The target was a SnoaL-like domain-containing protein from unclassified Rhodospirillaceae.

Target sequence: MAMTDRKTARTNADSTIRMIKGYLQAMEDRDLAGAASFLADDFQMHFPGDQTFHTLDELVSWGRPRYQWVKKAYEQFDFCPAGDENVVYCFGTLHGQWPDGSIFGDIRFIDRFVVRDGLLTNQKVWNDLAEVANR

Starting minibinder sequence: SSGEISYEEARRLMRAIFFMAGEPPDIESDEEMEEAYLFLRALREGEYGEDKEEIRDALEDFFEEMGLEVEEEVIDEIAEYLAEILRRR

Predicted complex (target, then binder):
Amino acid sequence: MAMTDRKTARTNADSTIRMIKGYLQAMEDRDLAGAASFLADDFQMHFPGDQTFHTLDELVSWGRPRYQWVKKAYEQFDFCPAGDENVVYCFGTLHGQWPDGSIFGDIRFIDRFVVRDGLLTNQKVWNDLAEVANR
Amino acid sequence: SSGEISYEEARRLMRAIFFMAGEPPDIESDEEMEEAYLFLRALREGEYGEDKEEIRDALEDFFEEMGLEVEEEVIDEIAEYLAEILRRR
Repeated sequence: MAMTDRKTARTNADSTIRMIKGYLQAMEDRDLAGAASFLADDFQMHFPGDQTFHTLDELVSWGRPRYQWVKKAYEQFDFCPAGDENVVYCFGTLHGQWPDGSIFGDIRFIDRFVVRDGLLTNQKVWNDLAEVANR
Repeated sequence: SSGEISYEEARRLMRAIFFMAGEPPDIESDEEMEEAYLFLRALREGEYGEDKEEIRDALEDFFEEMGLEVEEEVIDEIAEYLAEILRRR
């Protein structure tokens, strides 16, 4: 049992990070149907500014006036199993273009994902954008 | 006792595994979509076998047929994902 549990945990880590990378790629491509294929029915997102979204359409609508475009560069994935759930922290930077056309980059971020039964159930997002916006 | 994967579930999983593989070329024809559906249905029904290695081999052949160059480690990771989500349903 212990050997099987440990092997399952290692397998879950690799496949969990892979599915999260798939989700993030679908979101970057704006393929919302593809992104939704990774989500549990009760998926919930928490973004800076005390924003909570239950659908990808809400997130996209919230982001539309904030950026012309924004992309993530991932530097590190930390896998943290927690009982029936797997937690993954994704670290990296944001870059993109403000509505006035100017470019921003090197904005640090952390995404915290929760996965249960192969589906994303929760995402929390932190970033340094407020530090740049307050210059 | 779920038998056949629905066409909508298969379409969703097709998109998921393509994105997991690094966003390989889109399925552009009804014929390619049907082939992917039949592949996922066969996986669900155990026609390629039931253990991870058998699923992995089938998936590798499927990606090759679709013209996709997918790294061996990524194929392993997708096969584990499919083994978990398809056979448990």

All structures here were computed rather than measured, so every effect on binding is a prediction.

## Variant 1: positions 23 and 77

The binder received methionine in place of Glu23, a loop residue without steady target contact, and lysine in place of Glu77. On helix 4, Glu77 had touched the target's Asp14 and Ser15 and formed a salt bridge with its Arg18.

This variant was predicted to bind less favorably than the baseline, here the starting design. No reliable pose emerged. Lysine may have repelled target Arg18, though neither swap was tested alone.

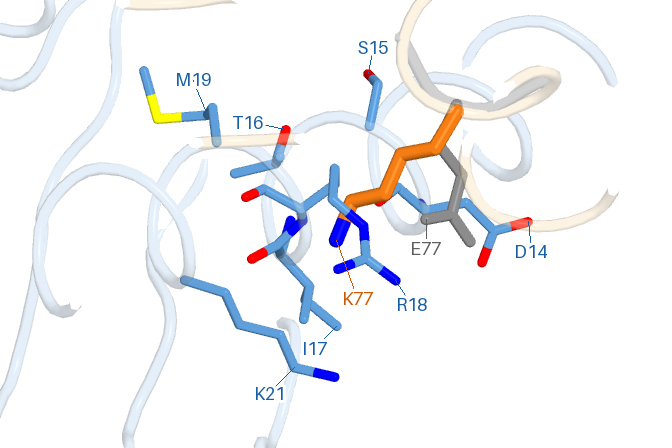
Lysine (orange) in place of Glu77 (gray), overlaid on the earlier pose near target Asp14, Ser15 and Arg18 (blue). These views use one predicted model apiece and draw its polar contacts as dashes; a bond that most other predictions lack is treated as absent in the text.

## Variant 2: positions 12 and 77

This variant had lysine in place of Arg12, which had rested against target Ser37, and asparagine in place of Glu77, the partner of target Arg18.

The pair made the modelled binder far less sticky, and its placement was uncertain. Neutral asparagine cannot form a salt bridge, which may explain the loss.

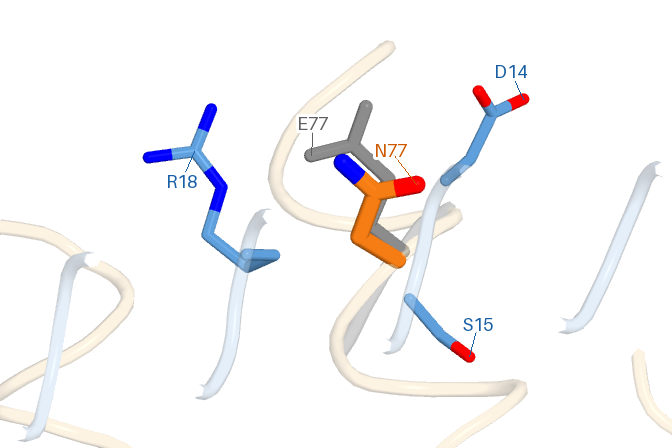
Asparagine in place of Glu77, overlaid on the earlier pose beside target Asp14, Ser15 and Arg18.

## Variant 3: positions 20 and 23

Alanine in place of Met20 came with arginine in place of Glu23. On helix 1, Met20 had nestled against the target's Arg18, Met19 and Phe38, while Glu23 had no steady partner.

Predicted affinity fell far below the baseline. The complex had no dependable arrangement, perhaps because alanine's methyl group could not fill the hydrophobic space that methionine had occupied.

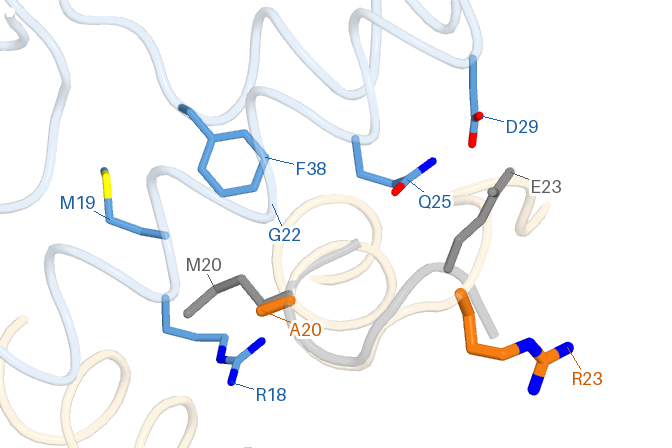
Alanine in place of Met20 and arginine in place of Glu23, overlaid on the earlier pose near target Arg18, Met19, Asp29 and Phe38.

## Variant 4: positions 21 and 23

The swaps were methionine in place of Ala21 and isoleucine in place of Glu23. Neither old residue had consistently touched the target.

The variant was computed to bind less favorably than the baseline. It gave no trustworthy pose, and the old contacts did not explain the loss.

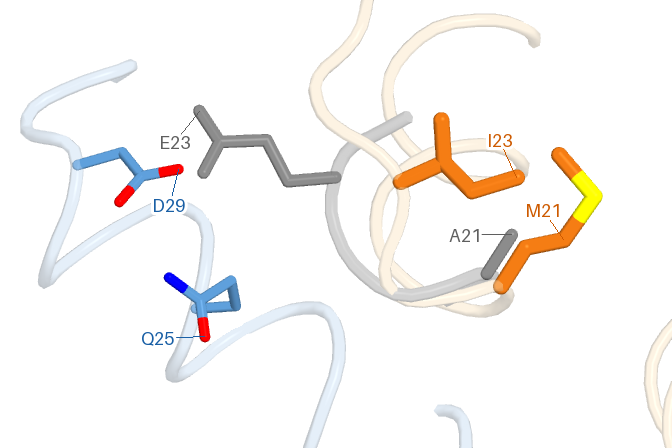
Methionine in place of Ala21 and isoleucine in place of Glu23, with target Gln25 and Asp29.

## Variant 5: positions 19 and 23

Isoleucine in place of Phe19 accompanied phenylalanine in place of the loop's Glu23. Unlike that glutamate, Phe19 had lain across the target, touching its Gly22, Gln25, Ala26, Asp31, Gly34 and Phe38.

The binder came out less sticky in the prediction, with no clear docking position. Glycine and alanine leave shallow hollows on a helix, and a flat ring probably covered these better than a shorter, branched chain could.

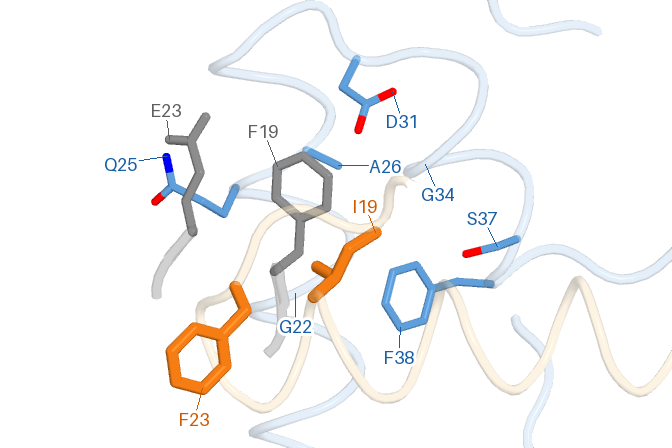
Isoleucine in place of Phe19 and phenylalanine in place of Glu23, with target Gly22, Ala26, Asp31 and Phe38.

## Variant 6: positions 16 and 81

Next came asparagine in place of Ala16, which had touched target Phe38, and arginine in place of Tyr81. The tyrosine had leaned on target Met19 and Gly118 and hydrogen-bonded to that glycine's backbone.

Together they sharply lowered predicted affinity. The new contacts could not be established, but both swaps put polar groups where hydrophobic target residues had been covered, a likely cost.

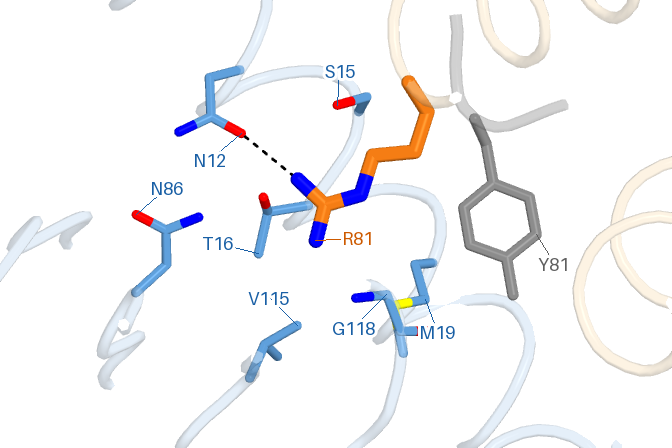
Arginine in place of Tyr81, with target Ser15, Met19 and Gly118.

## Variant 7: positions 77 and 81

The binder took leucine in place of both Glu77, which had paired with target Arg18, and Tyr81, which had met target Met19 and Gly118.

Computed binding was far less favorable than the baseline's, and no convincing pose was found. Leucine's side chain offers neither a salt bridge nor a hydrogen bond, so hydrophobicity alone apparently could not serve both positions.

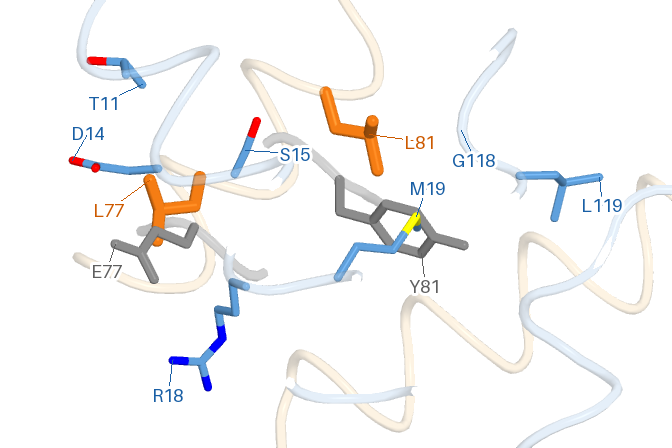
Leucine in place of Glu77 and Tyr81, with target Arg18, Met19 and Gly118.

## Variant 8: positions 23 and 74

This variant combined leucine in place of Glu23, which lacked a regular partner, with serine in place of Val74, which had rested on target Arg18.

The modelled binder became much less sticky and could not be placed reliably. Small, polar serine may have uncovered the hydrocarbon stem of that arginine. However, every variant that changed binder Glu23 had fared worse, so the loop swap may also have mattered.

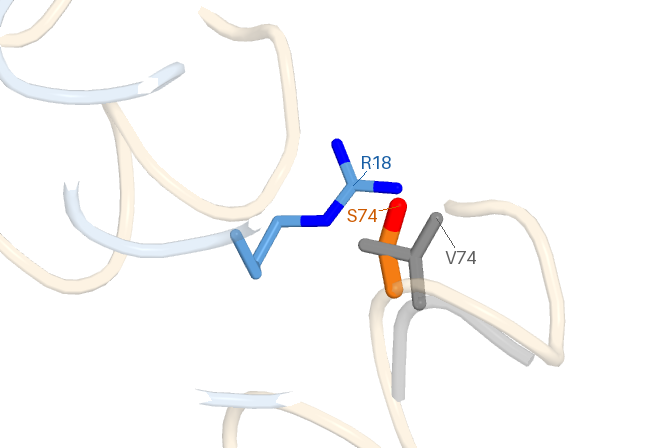
Serine in place of Val74, overlaid on the earlier pose beside target Arg18.

## Variant 9: positions 81 and 85

Helix 4 received isoleucine in place of Tyr81, the neighbor of target Met19 and Gly118, and valine in place of Ile85, which had only grazed target Leu119.

Expected affinity dropped below the baseline, and the pose was uncertain. Both side chains had shrunk, and losing the ring and hydrogen-bond donor at binder position 81 was a plausible cause.

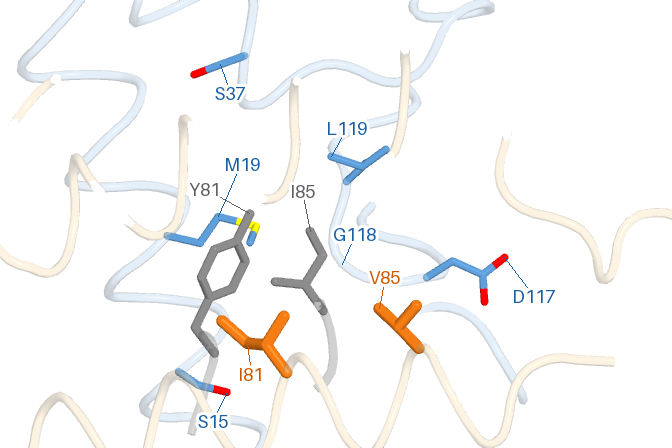
Isoleucine in place of Tyr81 and valine in place of Ile85, with target Met19, Gly118 and Leu119.

## Variant 10: position 19

The only swap was tyrosine in place of Phe19, whose ring had covered the target patch around Gly22, Ala26, Asp31 and Phe38.

This variant was predicted to bind far more favorably than the starting design, and it became the baseline. The ring kept its contacts except target Gly34 and added a hydrogen bond to target Asp31. The new hydroxyl probably drove the gain by reaching an acceptor while preserving the aromatic fit, even though binder Glu84 now lay near the like-charged target Asp117.

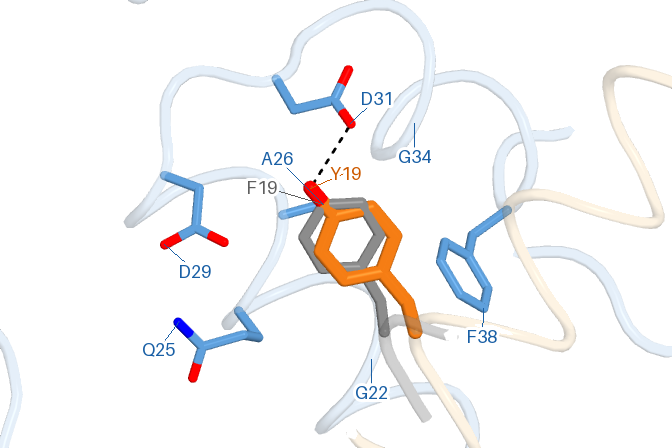
Tyrosine in place of Phe19, with target Gly22, Ala26, Asp29, Asp31 and Phe38.

## Variant 11: positions 12 and 24

The binder received lysine in place of both Arg12, which had lain against target Ser37, and Pro24, a loop residue with no lasting contact.

The swaps made the modelled binder stickier, and both were carried forward. Lys12 only brushed target Ala33 and Ser37, and Lys24 just reached target Asp29. Attraction to that aspartate may have helped, but such light contacts did not settle the cause.

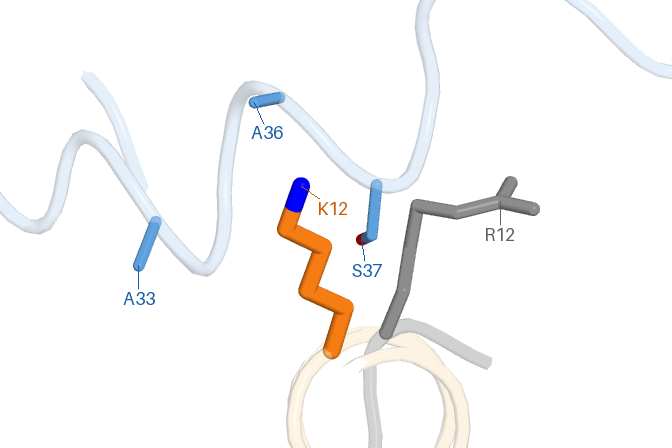
Lysine in place of Arg12, with target Ala33, Ala36 and Ser37.

## Variant 12: positions 13 and 77

Tyrosine in place of Leu13, which had no steady target contact, came with lysine in place of Glu77, still salt-bridged to target Arg18.

Predicted affinity fell steeply. Tyr13 found no partner, while Lys77 still touched target Asp14 and Arg18 but without the salt bridge. As in the first variant, a positive charge beside that arginine was a likely cost, although Tyr13 could have disturbed the binder itself.

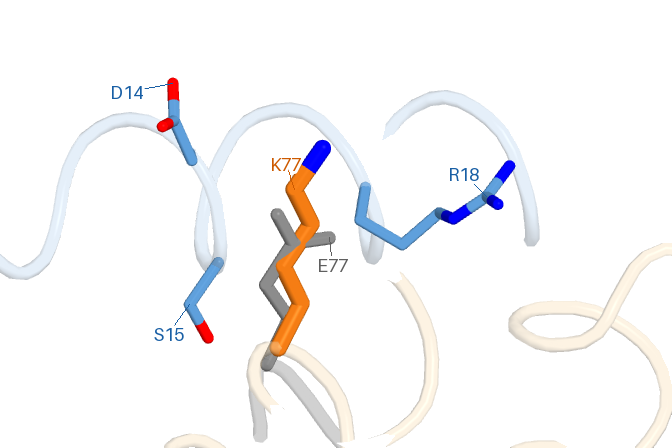
Lysine in place of Glu77, with target Asp14, Ser15 and Arg18.

## Variant 13: position 12

This variant had tyrosine in place of Lys12, which had skimmed target Ala33 and Ser37.

It was computed to bind less favorably than the baseline. Tyr12 settled against target Ser37, with a backbone hydrogen bond, and binder Tyr19 regained target Gly34, but binder Glu77 lost its packing against target Ser15. A closer fit on helix 1 may have come at the expense of helix 4.

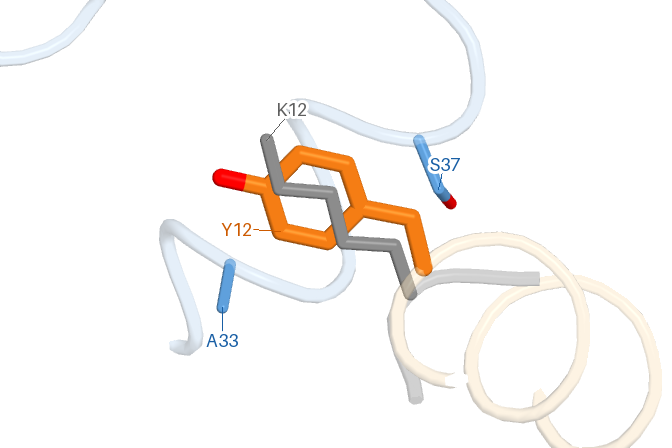
Tyrosine in place of Lys12, with target Ala33 and Ser37.

## Variant 14: positions 20 and 84

Leucine in place of Met20 was paired with alanine in place of Glu84. The methionine had pressed on target Arg18, Met19 and Phe38, whereas the glutamate had lightly touched target Asp117 and Gly118.

The binder was predicted to be far less sticky. Yet both new residues kept the old contacts, binder Lys24 gained a salt bridge to target Asp29, and binder Arg88 met target Leu119. The contacts did not explain the result, though branched leucine might have fitted less well than flexible methionine.

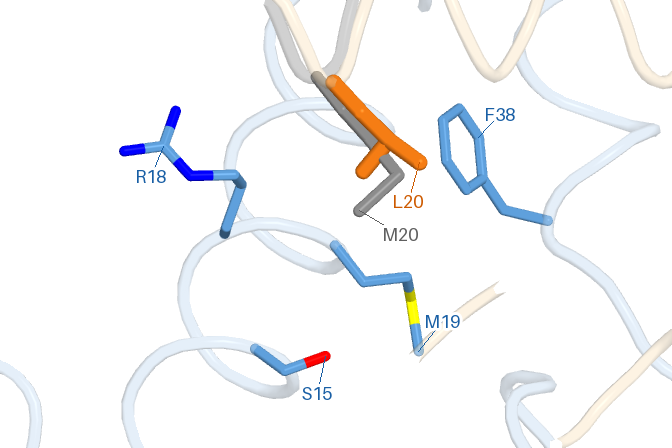
Leucine in place of Met20, with target Arg18, Met19 and Phe38.

## Variant 15: positions 52 and 81

The swaps were proline in place of Lys52, on helix 3 without steady target contact, and tryptophan in place of Tyr81, which had sat against target Met19 and Gly118.

They raised predicted affinity, and both entered the baseline. Trp81 kept those neighbors, reached target Phe38, hydrogen-bonded to the backbone of target Gly118 and made a backbone hydrogen bond with target Ser15. Binder Lys24 also formed a salt bridge to target Asp29. Since Pro52 had no target partner, the larger ring was the likelier cause, though it was never tested alone.

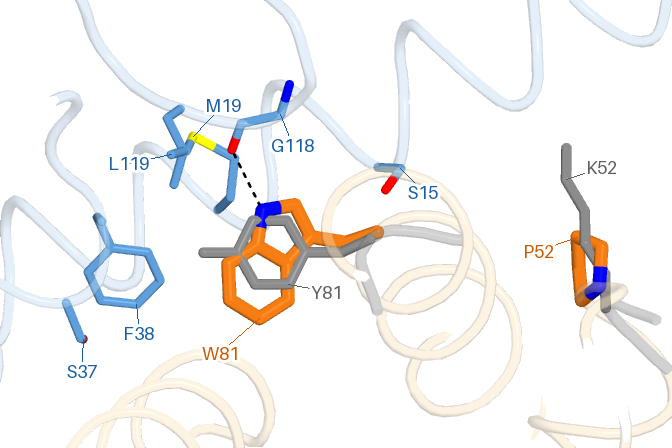
Tryptophan in place of Tyr81 and proline in place of Lys52, with target Ser15, Met19, Phe38 and Gly118.

## Variant 16: positions 15 and 16

Helix 1 took phenylalanine in place of Arg15 and threonine in place of Ala16. The arginine had salt-bridged to target Asp31 and touched target Gly34, and the alanine had abutted target Phe38.

Modelled binding was less favorable than the baseline's. Both positions kept their packing, and Thr16 hydrogen-bonded to target Ser37, but the salt bridge vanished. Binder Tyr19 and Lys24 also lost their bonds to target Asp29, and binder Trp81 left target Phe38. These losses probably outweighed the new bond.

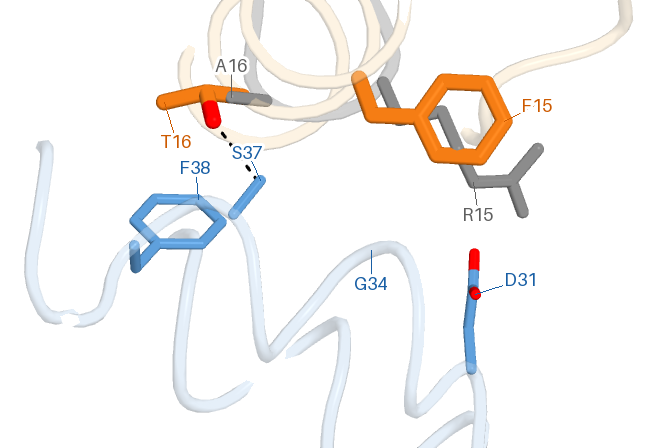
Phenylalanine in place of Arg15 and threonine in place of Ala16, with target Asp31, Gly34, Ser37 and Phe38.

## Variant 17: positions 20 and 81

Arginine in place of Met20 accompanied glutamine in place of Trp81. Both old residues had covered the target's Met19 and Phe38.

The modelled binder became much less sticky, with no credible pose. Charged and polar side chains were probably poor partners for this hydrophobic patch, and the new arginine may also have repelled target Arg18.

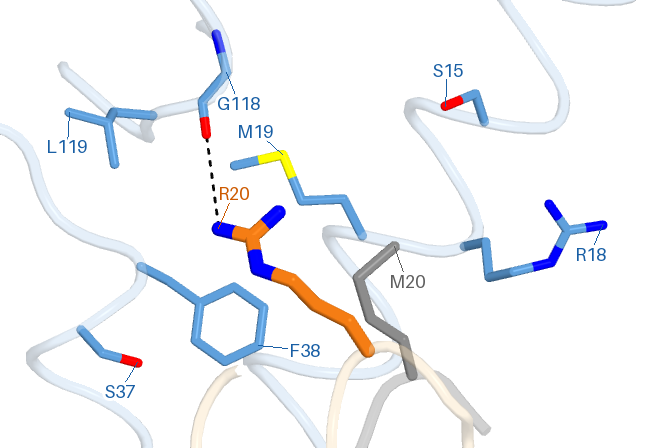
Arginine in place of Met20, with target Arg18, Met19 and Phe38.

## Variant 18: positions 77 and 80

This variant had aspartate in place of Glu77, the partner of target Arg18, and lysine in place of Glu80, which had rested on target Thr11 and Ser15.

Predicted affinity stayed about at baseline, and neither swap was kept. Asp77 preserved the salt bridge and Lys80 kept the same neighbors, although binder Lys24 lost its bridge to target Asp29. A shorter acid apparently sufficed at position 77, while position 80, facing uncharged residues, seemed to tolerate either charge.

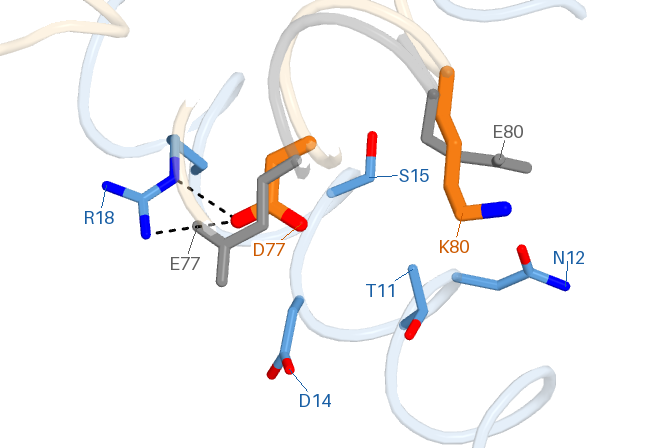
Aspartate in place of Glu77 and lysine in place of Glu80, with target Thr11, Asp14, Ser15 and Arg18.

## What the predictions favored

The best design was variant 15, predicted to bind far more favorably than the start. It carried lysine in place of Arg12 and Pro24, tyrosine in place of Phe19, proline in place of Lys52 and tryptophan in place of Tyr81.

Final sequence: SSGEISYEEARKLMRAIFYMAGEKPDIESDEEMEEAYLFLRALREGEYGEDPEEIRDALEDFFEEMGLEVEEEVIDEIAEWLAEILRRR

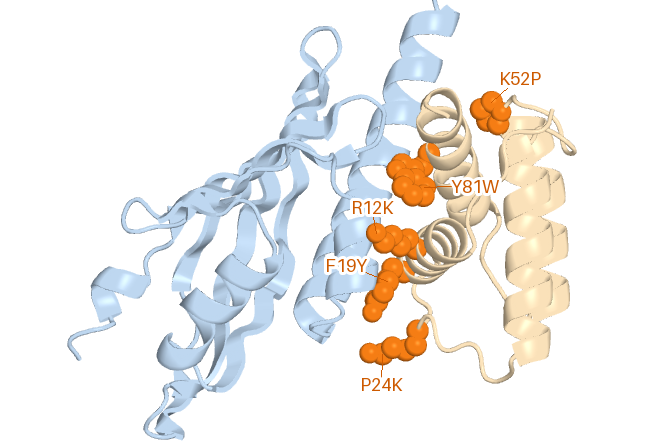
The final complex, with the target pale blue, the binder pale orange and side chains that differ from the start as orange spheres.

The predictions favored a binder whose helices 1 and 4 covered the target's Met19 and Phe38 with a small residue at position 16, methionine at 20 and a large aromatic hydrogen-bond donor at 81. The clearest preference, isolated by a single swap, was for tyrosine at binder position 19, where it combined ring packing with a hydrogen bond to target Asp31.

Around that core, the models favored complementary charges: an acid at binder position 77 for target Arg18, with binder Val74 alongside, and basic residues at 15 and 24 for target Asp31 and Asp29. Most of these preferences rested on paired swaps, as did the changes to avoid: a neutral or positive residue at 77, loss of the ring at 19 or 81, a small, branched or charged residue at 20, and polar replacements at 16 or 74.